# Antibody Fv variants against large ribosomal subunit protein bL21

The target is bL21 from unclassified Elusimicrobiota: MYAIVLIGNKQYKVSEGESILVDKLLKNDGEELVIESVLMINKESESIIGNPSIKNAKVIAEVTTQTKGPKVISFKRRRKKGYKKTRGHRTELTELKIKKIQVE

The starting Fv, numbered sequentially along each chain, is: VH: QVQLVQSGAEVKKPGASVKVSCKGSGYTFKDAFIHWVRQAPGQRLEWIGEINPRRGKAYYNQKFKGRVTLTVDISASTAYMELSSLRSEDTAVYYCARDAAELSSGQLLDVWGQGTLVTVSS VL: DVVMTQSPLSLPVTPGEPASISCRSSQSFFEENQLLTVNWYLQKPGQSPQLLIYGSLFRASGVPDRFSGSGSGTDFTLKISRVEAEDVGVYYCMQDWEGFYTFGQGTKVEIK

This is the structural model for those sequences.
Amino acid sequence: MYAIVLIGNKQYKVSEGESILVDKLLKNDGEELVIESVLMINKESESIIGNPSIKNAKVIAEVTTQTKGPKVISFKRRRKKGYKKTRGHRTELTELKIKKIQVE
Amino acid sequence: QVQLVQSGAEVKKPGASVKVSCKGSGYTFKDAFIHWVRQAPGQRLEWIGEINPRRGKAYYNQKFKGRVTLTVDISASTAYMELSSLRSEDTAVYYCARDAAELSSGQLLDVWGQGTLVTVSS
Amino acid sequence: DVVMTQSPLSLPVTPGEPASISCRSSQSFFEENQLLTVNWYLQKPGQSPQLLIYGSLFRASGVPDRFSGSGSGTDFTLKISRVEAEDVGVYYCMQDWEGFYTFGQGTKVEIK
């Protein structure tokens, strides 16, 4: 099961228990984030598609890391990206742990 | 209300420089990027670059590398774009625009200045 | 470089009728978990551009609900359910890719 959500100006594919990197959010570490712009939920046997978002759907996430201290984009991420300019423009990232995908 | 107000039209000779100002009001200036976009007569919009006012860090379209400089004055809530070594093909309307993605849920270039016509003629 | 291709480039319309504008991106994916989006802007005659749609799907504040956006992958659409005289102007799609902002050619909407 996964969902497509809008966070900032970008869409992200998320699954429960997954950690993702998004453009920096104005949140403290450990703070809970409720993402209400849920565009789609794909279950094994069906998909729920929003118009443009799914009413009463939300994704619960926790901010785990805002920045990597005074440093540093990981070496693997820099090489894999090849597009350093995008990450260089906004190297400030927030790590989110996806806790729950809800539909009510 | 949120506004971006730009300096007035400029007429320049080839080889000169121009500096356009963009004053923001109605929001916390340092909390959003300022972008610069131009539109030559009959052409599409073309992105020039952006600046992070909080850090003073600018990012440029490679096409303009070496000719454009973006700066800010936080205390005046004003961004500046300077374009040097002007050519006739630089004749365009130059816009500043706010990148409010971090302030709102993904609204890039949500507020634009009124535009500044720069005419380069011999 | 990313290329954003709009069609049609000119769209004469009758007030009260629907209108549809397409935008296609040459770039399909950037990140494993990230999907590309487009924004739509309207530049009315003699005015600066204004944001209509962000995140491919969402209306900006104050935009009438006759405007809607859709799209996935590389294909995106702006629809106007009932064109009004105030809707004339040039419509641009825009994509943010690798920190660069790329606009389509524009679609000129005008009253027949």

All structures and outcomes here are computed predictions, untested by experiment.

## Heavy p.Ala101Ser / light p.Glu98Tyr

The model says this pair strengthens the interface, and the mutant becomes the running best. Light residue 98 trades packing on target Thr86 for glancing contacts around His89 and Leu93, while heavy Ser101 brushes target Asn9, Lys24 and Leu25. The pose shifts, bringing heavy Asp31 onto target Leu26 and heavy Glu102 onto target Lys24. This packing may explain the gain, but neither mutation can be credited alone.

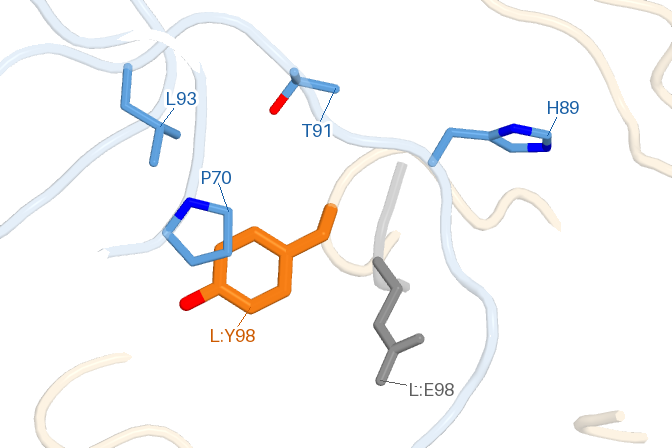
Light p.Glu98Tyr near target His89 and Leu93, with the old binder overlaid on the new pose (old side chain gray, new orange, target residues blue). Here and below, any dashes link polar atoms that lie close in one sampled model; some don't hold up in repeat predictions, and the text doesn't count them.

## Light p.Glu32Tyr / p.Ser56Tyr

These mutations appear to impair predicted binding severely. Beforehand, light Glu32 has no stable contact and light Ser56 only grazes target Gln11. The mutant cannot be placed reliably; the two rings may be too bulky, but the old contacts do not explain the loss.

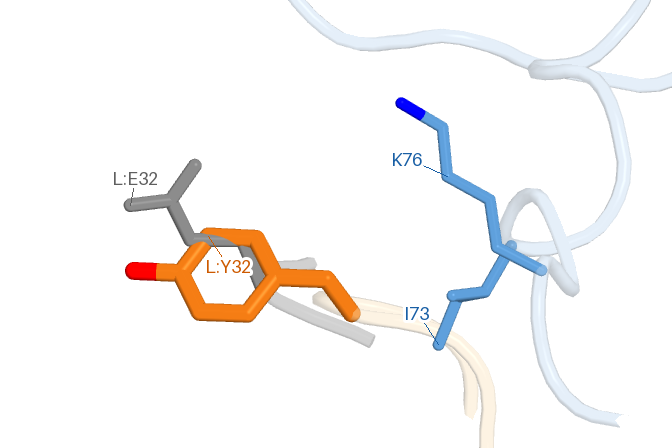
Light p.Glu32Tyr near target Ile73 and Lys76.

## Light p.Asn33Asp / p.Leu35Tyr

This pair is predicted to strongly disfavor complex formation. Both positions keep their backbone-to-backbone hydrogen bonds as the pose shifts. However, light Asp33 loses asparagine's bonds to target Glu18 and the Lys13 backbone, along with packing on Ile20, and light Tyr35 loses leucine's contact with target Ile4. Aspartate lacks the amide's hydrogen-bond donor, which plausibly accounts for part of the cost.

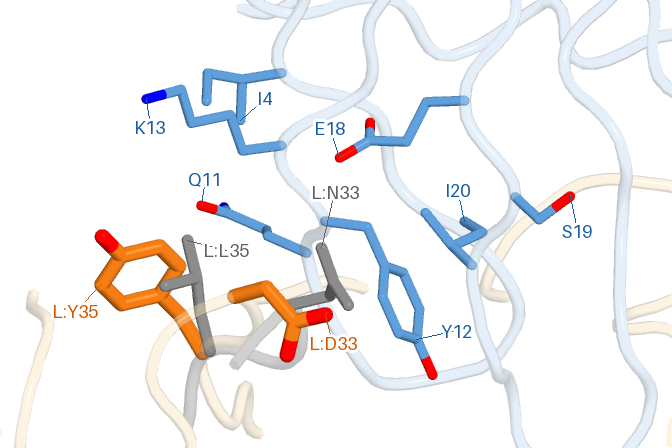
Light p.Asn33Asp / p.Leu35Tyr with target Ile4, Gln11, Lys13 and Glu18.

## Light p.Phe58Leu / p.Tyr98Leu

The model rates this interface about the same, so the running best stands. Light Leu58 keeps target Leu6 and Pro52 but gives up Ser37 and Leu39, and light Leu98 skims only target His89. Smaller hydrophobic side chains seem adequate in this combination.

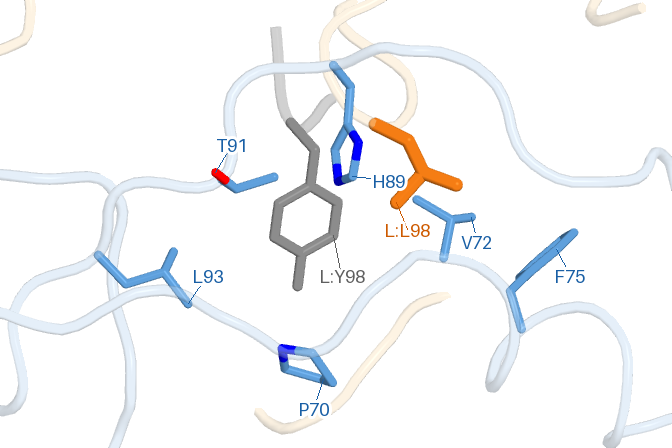
Light p.Tyr98Leu near target His89, Thr91 and Leu93.

## Heavy p.Ser101Glu / light p.Leu57Ser

Predicted binding appears to fall sharply, and no dependable pose emerges. Heavy Glu101 puts a longer, charged side chain where serine skirts target Asn9, Lys24 and Leu25. Light Ser57 removes the leucine that rests against target Pro52. Either crowding or lost hydrophobic contact could be responsible.

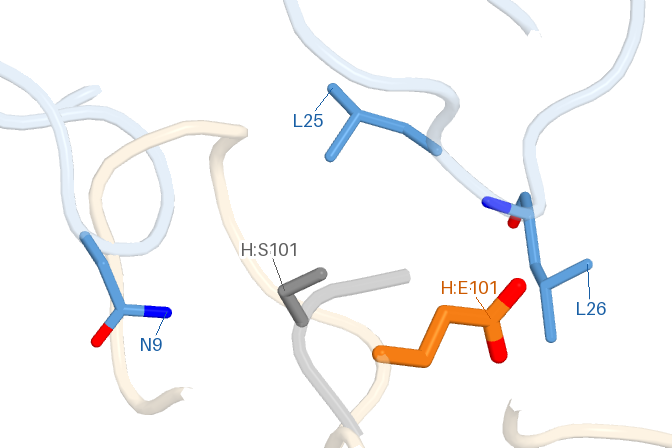
Heavy p.Ser101Glu overlaid on the earlier pose, near target Asn9, Leu25 and Leu26.

## Heavy p.Gln107Gly

This mutation likely disfavors complex formation, by a large computed margin. Heavy Gln107 only grazes target Asn9, so losing that contact explains little. The pose shifts: heavy Leu103 meets target Ile7 and Leu33, while heavy Glu102 stops packing against target Lys24. Glutamine may help maintain the shape of CDR-H3, which flexible glycine could loosen.

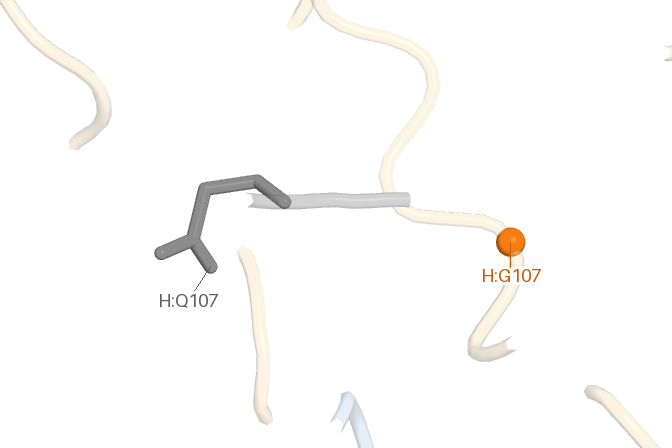
Heavy p.Gln107Gly, with the old binder overlaid on the new pose and no target residue near enough to draw.

## Heavy p.Glu102Asp / light p.Phe58Asp

The model says this pair greatly weakens the interface and finds no reliable pose. Heavy Asp102 shortens a side chain that lies against target Lys24 and Leu26. Light Asp58 puts a charge where phenylalanine covers target Leu6, Ser37, Leu39 and Pro52. Both sites probably prefer more hydrocarbon, though their effects cannot be separated.

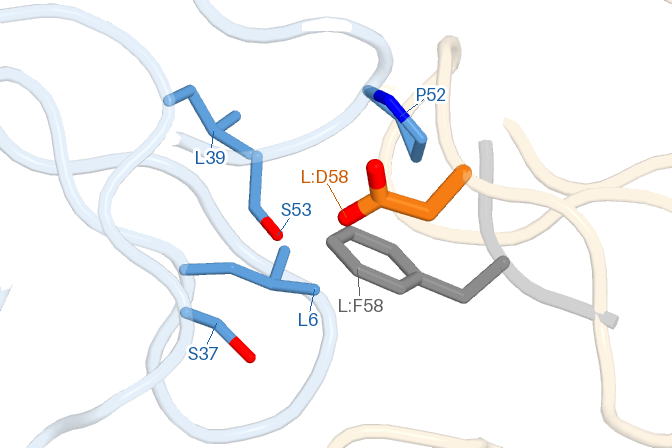
Light p.Phe58Asp with target Leu6, Leu39 and Pro52.

## Heavy p.Asp31Asn / light p.Asn39Ser

These mutations appear to impair modelled binding. Heavy residue 31 loosens its contact with target Leu26, and light residue 39 loses its slight touch on target Asn9. The shifted pose adds a salt bridge from light Glu31 to target Arg77 but breaks the backbone bond between heavy Glu102 and target Leu26, perhaps a poor exchange.

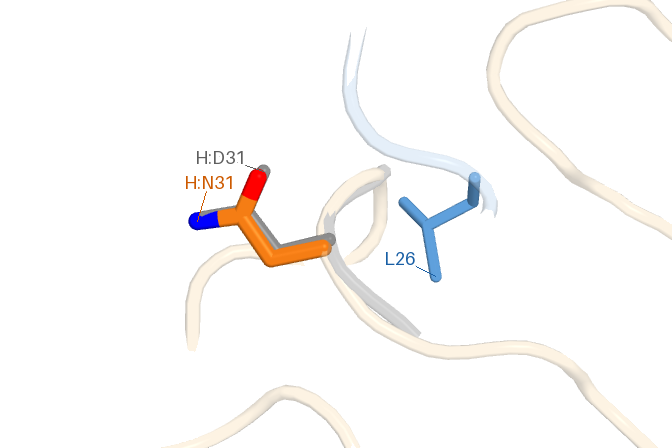
Heavy p.Asp31Asn beside target Leu26, with the old binder overlaid on the new pose.

## Heavy p.Gln107Tyr / light p.Tyr98Gln

This pair is expected to disfavor complex formation. Heavy Tyr107 finds no lasting partner, and light Gln98 settles against target Arg87 in place of tyrosine's scattered contacts. As with glycine at heavy 107, the pose shifts and heavy Asp31 loses its packing on target Leu26, consistent with a structural role for heavy Gln107.

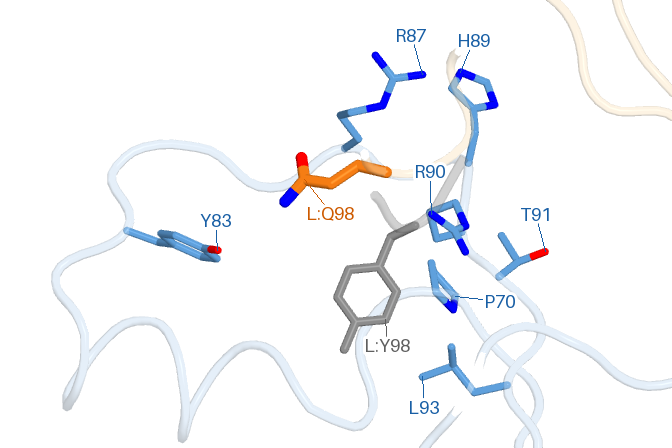
Light p.Tyr98Gln near target Arg87, His89 and Leu93.

## Light p.Phe29Leu / p.Tyr54Trp

In the model, this pair weakens the interface severely and leaves the pose uncertain. In the running best, light Phe29 contacts target Thr86, and the light framework residue Tyr54 contacts target Leu6. Shrinking one side chain and enlarging the other may spoil either fit.

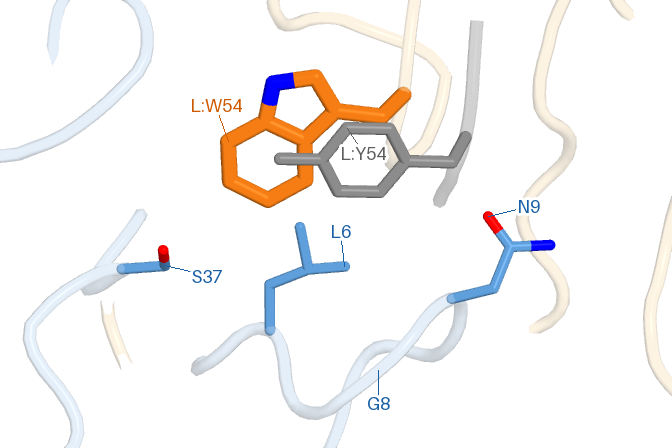
Light p.Tyr54Trp with target Leu6, Gly8, Asn9 and Ser37.

## Light p.Tyr98Ser / p.Phe100Asn

Predicted binding appears far poorer, with no trustworthy pose. The two original rings make only glancing contacts, including with target His89, which hardly explains so large a loss. Their bulk may support CDR-L3 in a way that small polar residues cannot.

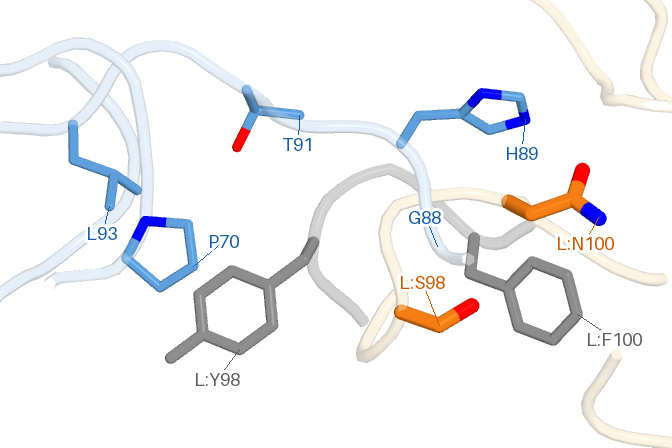
Light p.Tyr98Ser / p.Phe100Asn overlaid on the earlier pose, near target Gly88, His89 and Leu93.

## Heavy p.Tyr59Ser

This mutation likely leaves modelled complex formation about unchanged, and it is not carried forward. Heavy Ser59 retains contact with target His89 but loses Arg90, while light Phe29 gains target Tyr83. The ring seems dispensable despite lying in the interface.

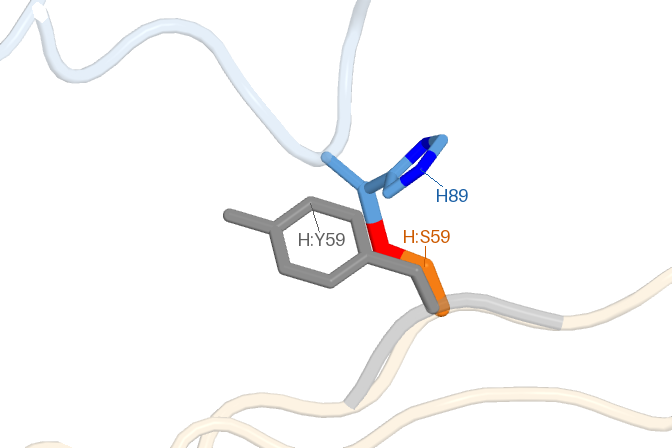
Heavy p.Tyr59Ser beside target His89, with the old binder overlaid on the new pose.

## Heavy p.Glu102Leu / light p.Phe58Lys

The model says this pair strengthens the interface, making it the running best. Heavy Leu102 preserves packing on target Lys24 and Leu26 and the backbone bond to Leu26, while removing a negative charge near target Glu92. Light Lys58 keeps target Leu6 and Pro52, loses Ser37 and Leu39, and hydrogen-bonds to Ser53. Relief of repulsion is a plausible cause, though this mutant alone cannot establish it.

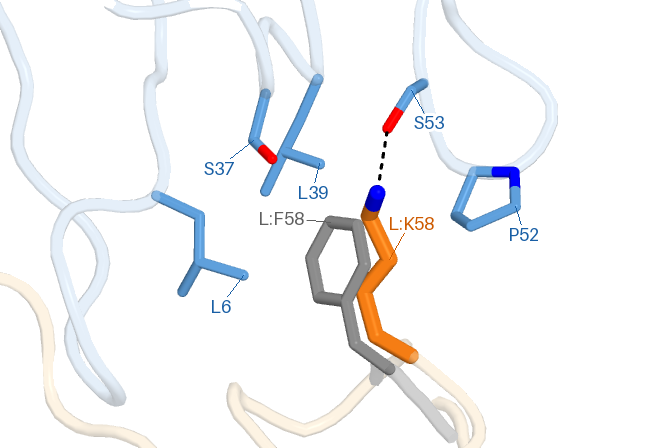
Light p.Phe58Lys with target Leu6, Pro52 and Ser53.

## Heavy p.Leu102Glu

Restoring glutamate appears to impair predicted binding. The pose shifts, and heavy residue 102 abandons target Lys24 and Leu26, merely brushing Arg90. This isolates the value of leucine, which presumably packs there without repelling target Glu92.

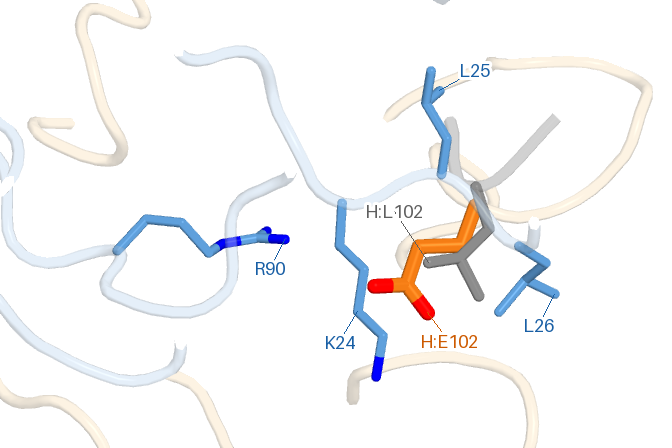
Heavy p.Leu102Glu with target Lys24, Leu25, Leu26 and Arg90.

## Light p.Lys58Phe

Restoring phenylalanine is predicted to favor complex formation, and this mutant becomes the running best. The ring gives up the hydrogen bond to target Ser53 but packs across Leu6, Leu39, Pro52 and Ser53. This largely nonpolar patch seems to prefer an uncharged partner, so the earlier paired gain points to heavy Leu102.

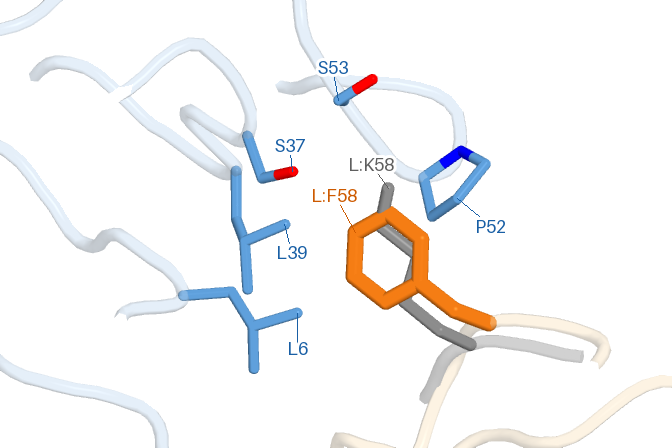
Light p.Lys58Phe with target Leu6, Leu39, Pro52 and Ser53.

## Light p.Tyr98Leu

The model says this mutation leaves the interface about as strong, and tyrosine stays. In the running best, light Tyr98 rests on target Leu93, whereas leucine only skims target His89 and Arg90. That particular ring contact therefore seems unnecessary.

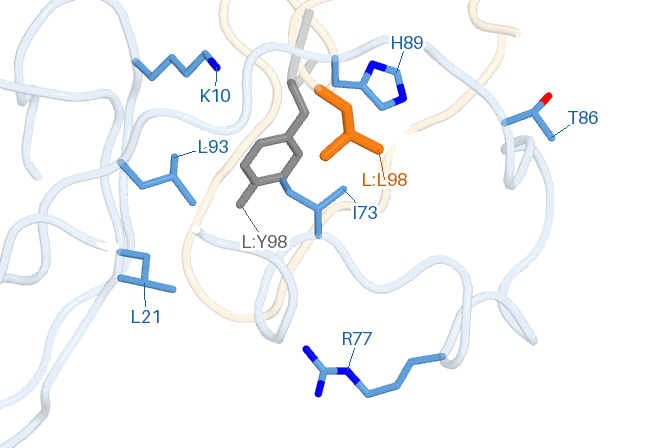
Light p.Tyr98Leu near target Thr86, His89 and Leu93.

## Light p.Asn33Asp

This mutation appears to impair computed binding. Light Asp33 keeps its backbone pairing with target Lys13 but loses the side-chain hydrogen bonds to Lys13 and Glu18 and the packing on Ile20. Placing a negative charge instead of a donor beside target Glu18 probably explains the cost.

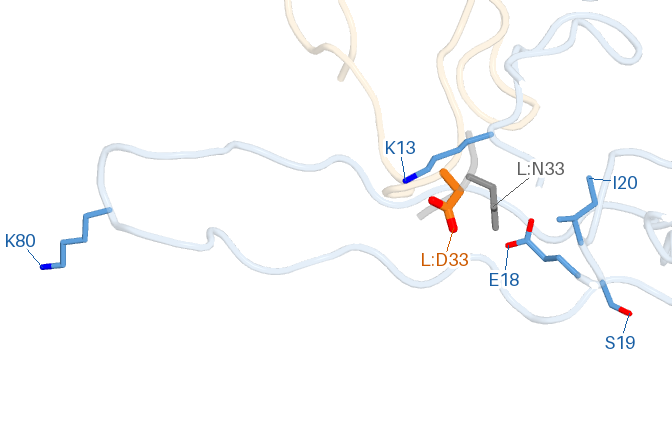
Light p.Asn33Asp with target Lys13, Glu18 and Ile20.

## Light p.Tyr54Met / p.Phe100Asp

This pair is expected to disfavor complex formation strongly. Light residue 54 loses target Leu6, and light residue 100 loses target Thr86. The pose shifts, and the salt bridge from heavy Asp99 to target Arg90 also disappears, suggesting that one or both rings help position the whole Fv.

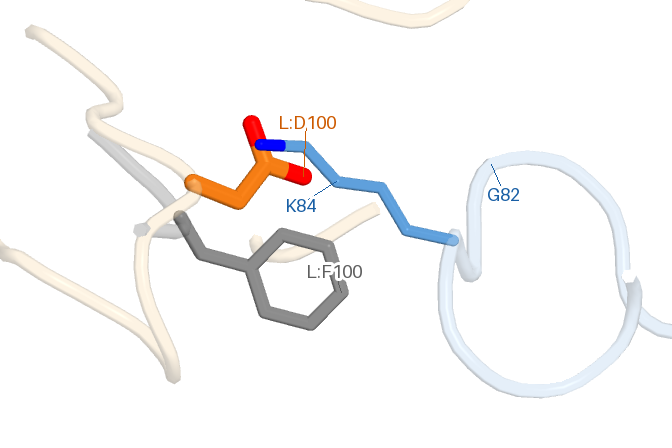
Light p.Phe100Asp near target Gly82 and Lys84, with the old binder overlaid on the new pose.

## The overall best design

The best design carries heavy p.Ala101Ser / p.Glu102Leu and light p.Glu98Tyr. It is predicted to be far better than the start, with moderate confidence in its interface.

Its sequence is: VH: QVQLVQSGAEVKKPGASVKVSCKGSGYTFKDAFIHWVRQAPGQRLEWIGEINPRRGKAYYNQKFKGRVTLTVDISASTAYMELSSLRSEDTAVYYCARDASLLSSGQLLDVWGQGTLVTVSS VL: DVVMTQSPLSLPVTPGEPASISCRSSQSFFEENQLLTVNWYLQKPGQSPQLLIYGSLFRASGVPDRFSGSGSGTDFTLKISRVEAEDVGVYYCMQDWYGFYTFGQGTKVEIK

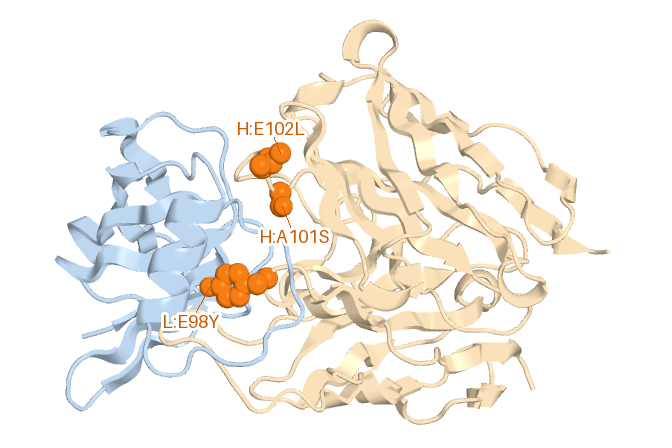
The final complex, with the target pale blue, the binder pale orange and side chains that differ from the start as orange spheres.

## What bL21 wants from a binder

The predictions favor hydrophobic side chains at two sites: leucine at heavy 102 against target Lys24 and Leu26, and phenylalanine, or perhaps leucine, at light 58 against target Leu6 and Pro52. They also favor asparagine at light 33, donating hydrogen bonds to target Lys13 and Glu18, and glutamine at heavy 107 despite its scant contact. Salt bridges from heavy Asp99 to target Arg90 and heavy Arg55 to target Glu92 accompany these contacts, though no mutant tests them directly.

Light 98 accepts tyrosine or leucine, and heavy 59 tolerates serine. Light Phe29, Leu35, Tyr54, Leu57 and Phe100 seem worth keeping, on evidence from paired mutations only. Above all, the predictions argue against acidic side chains near target Glu18 or Glu92, and against charges on the nonpolar patch around target Leu6 and Pro52.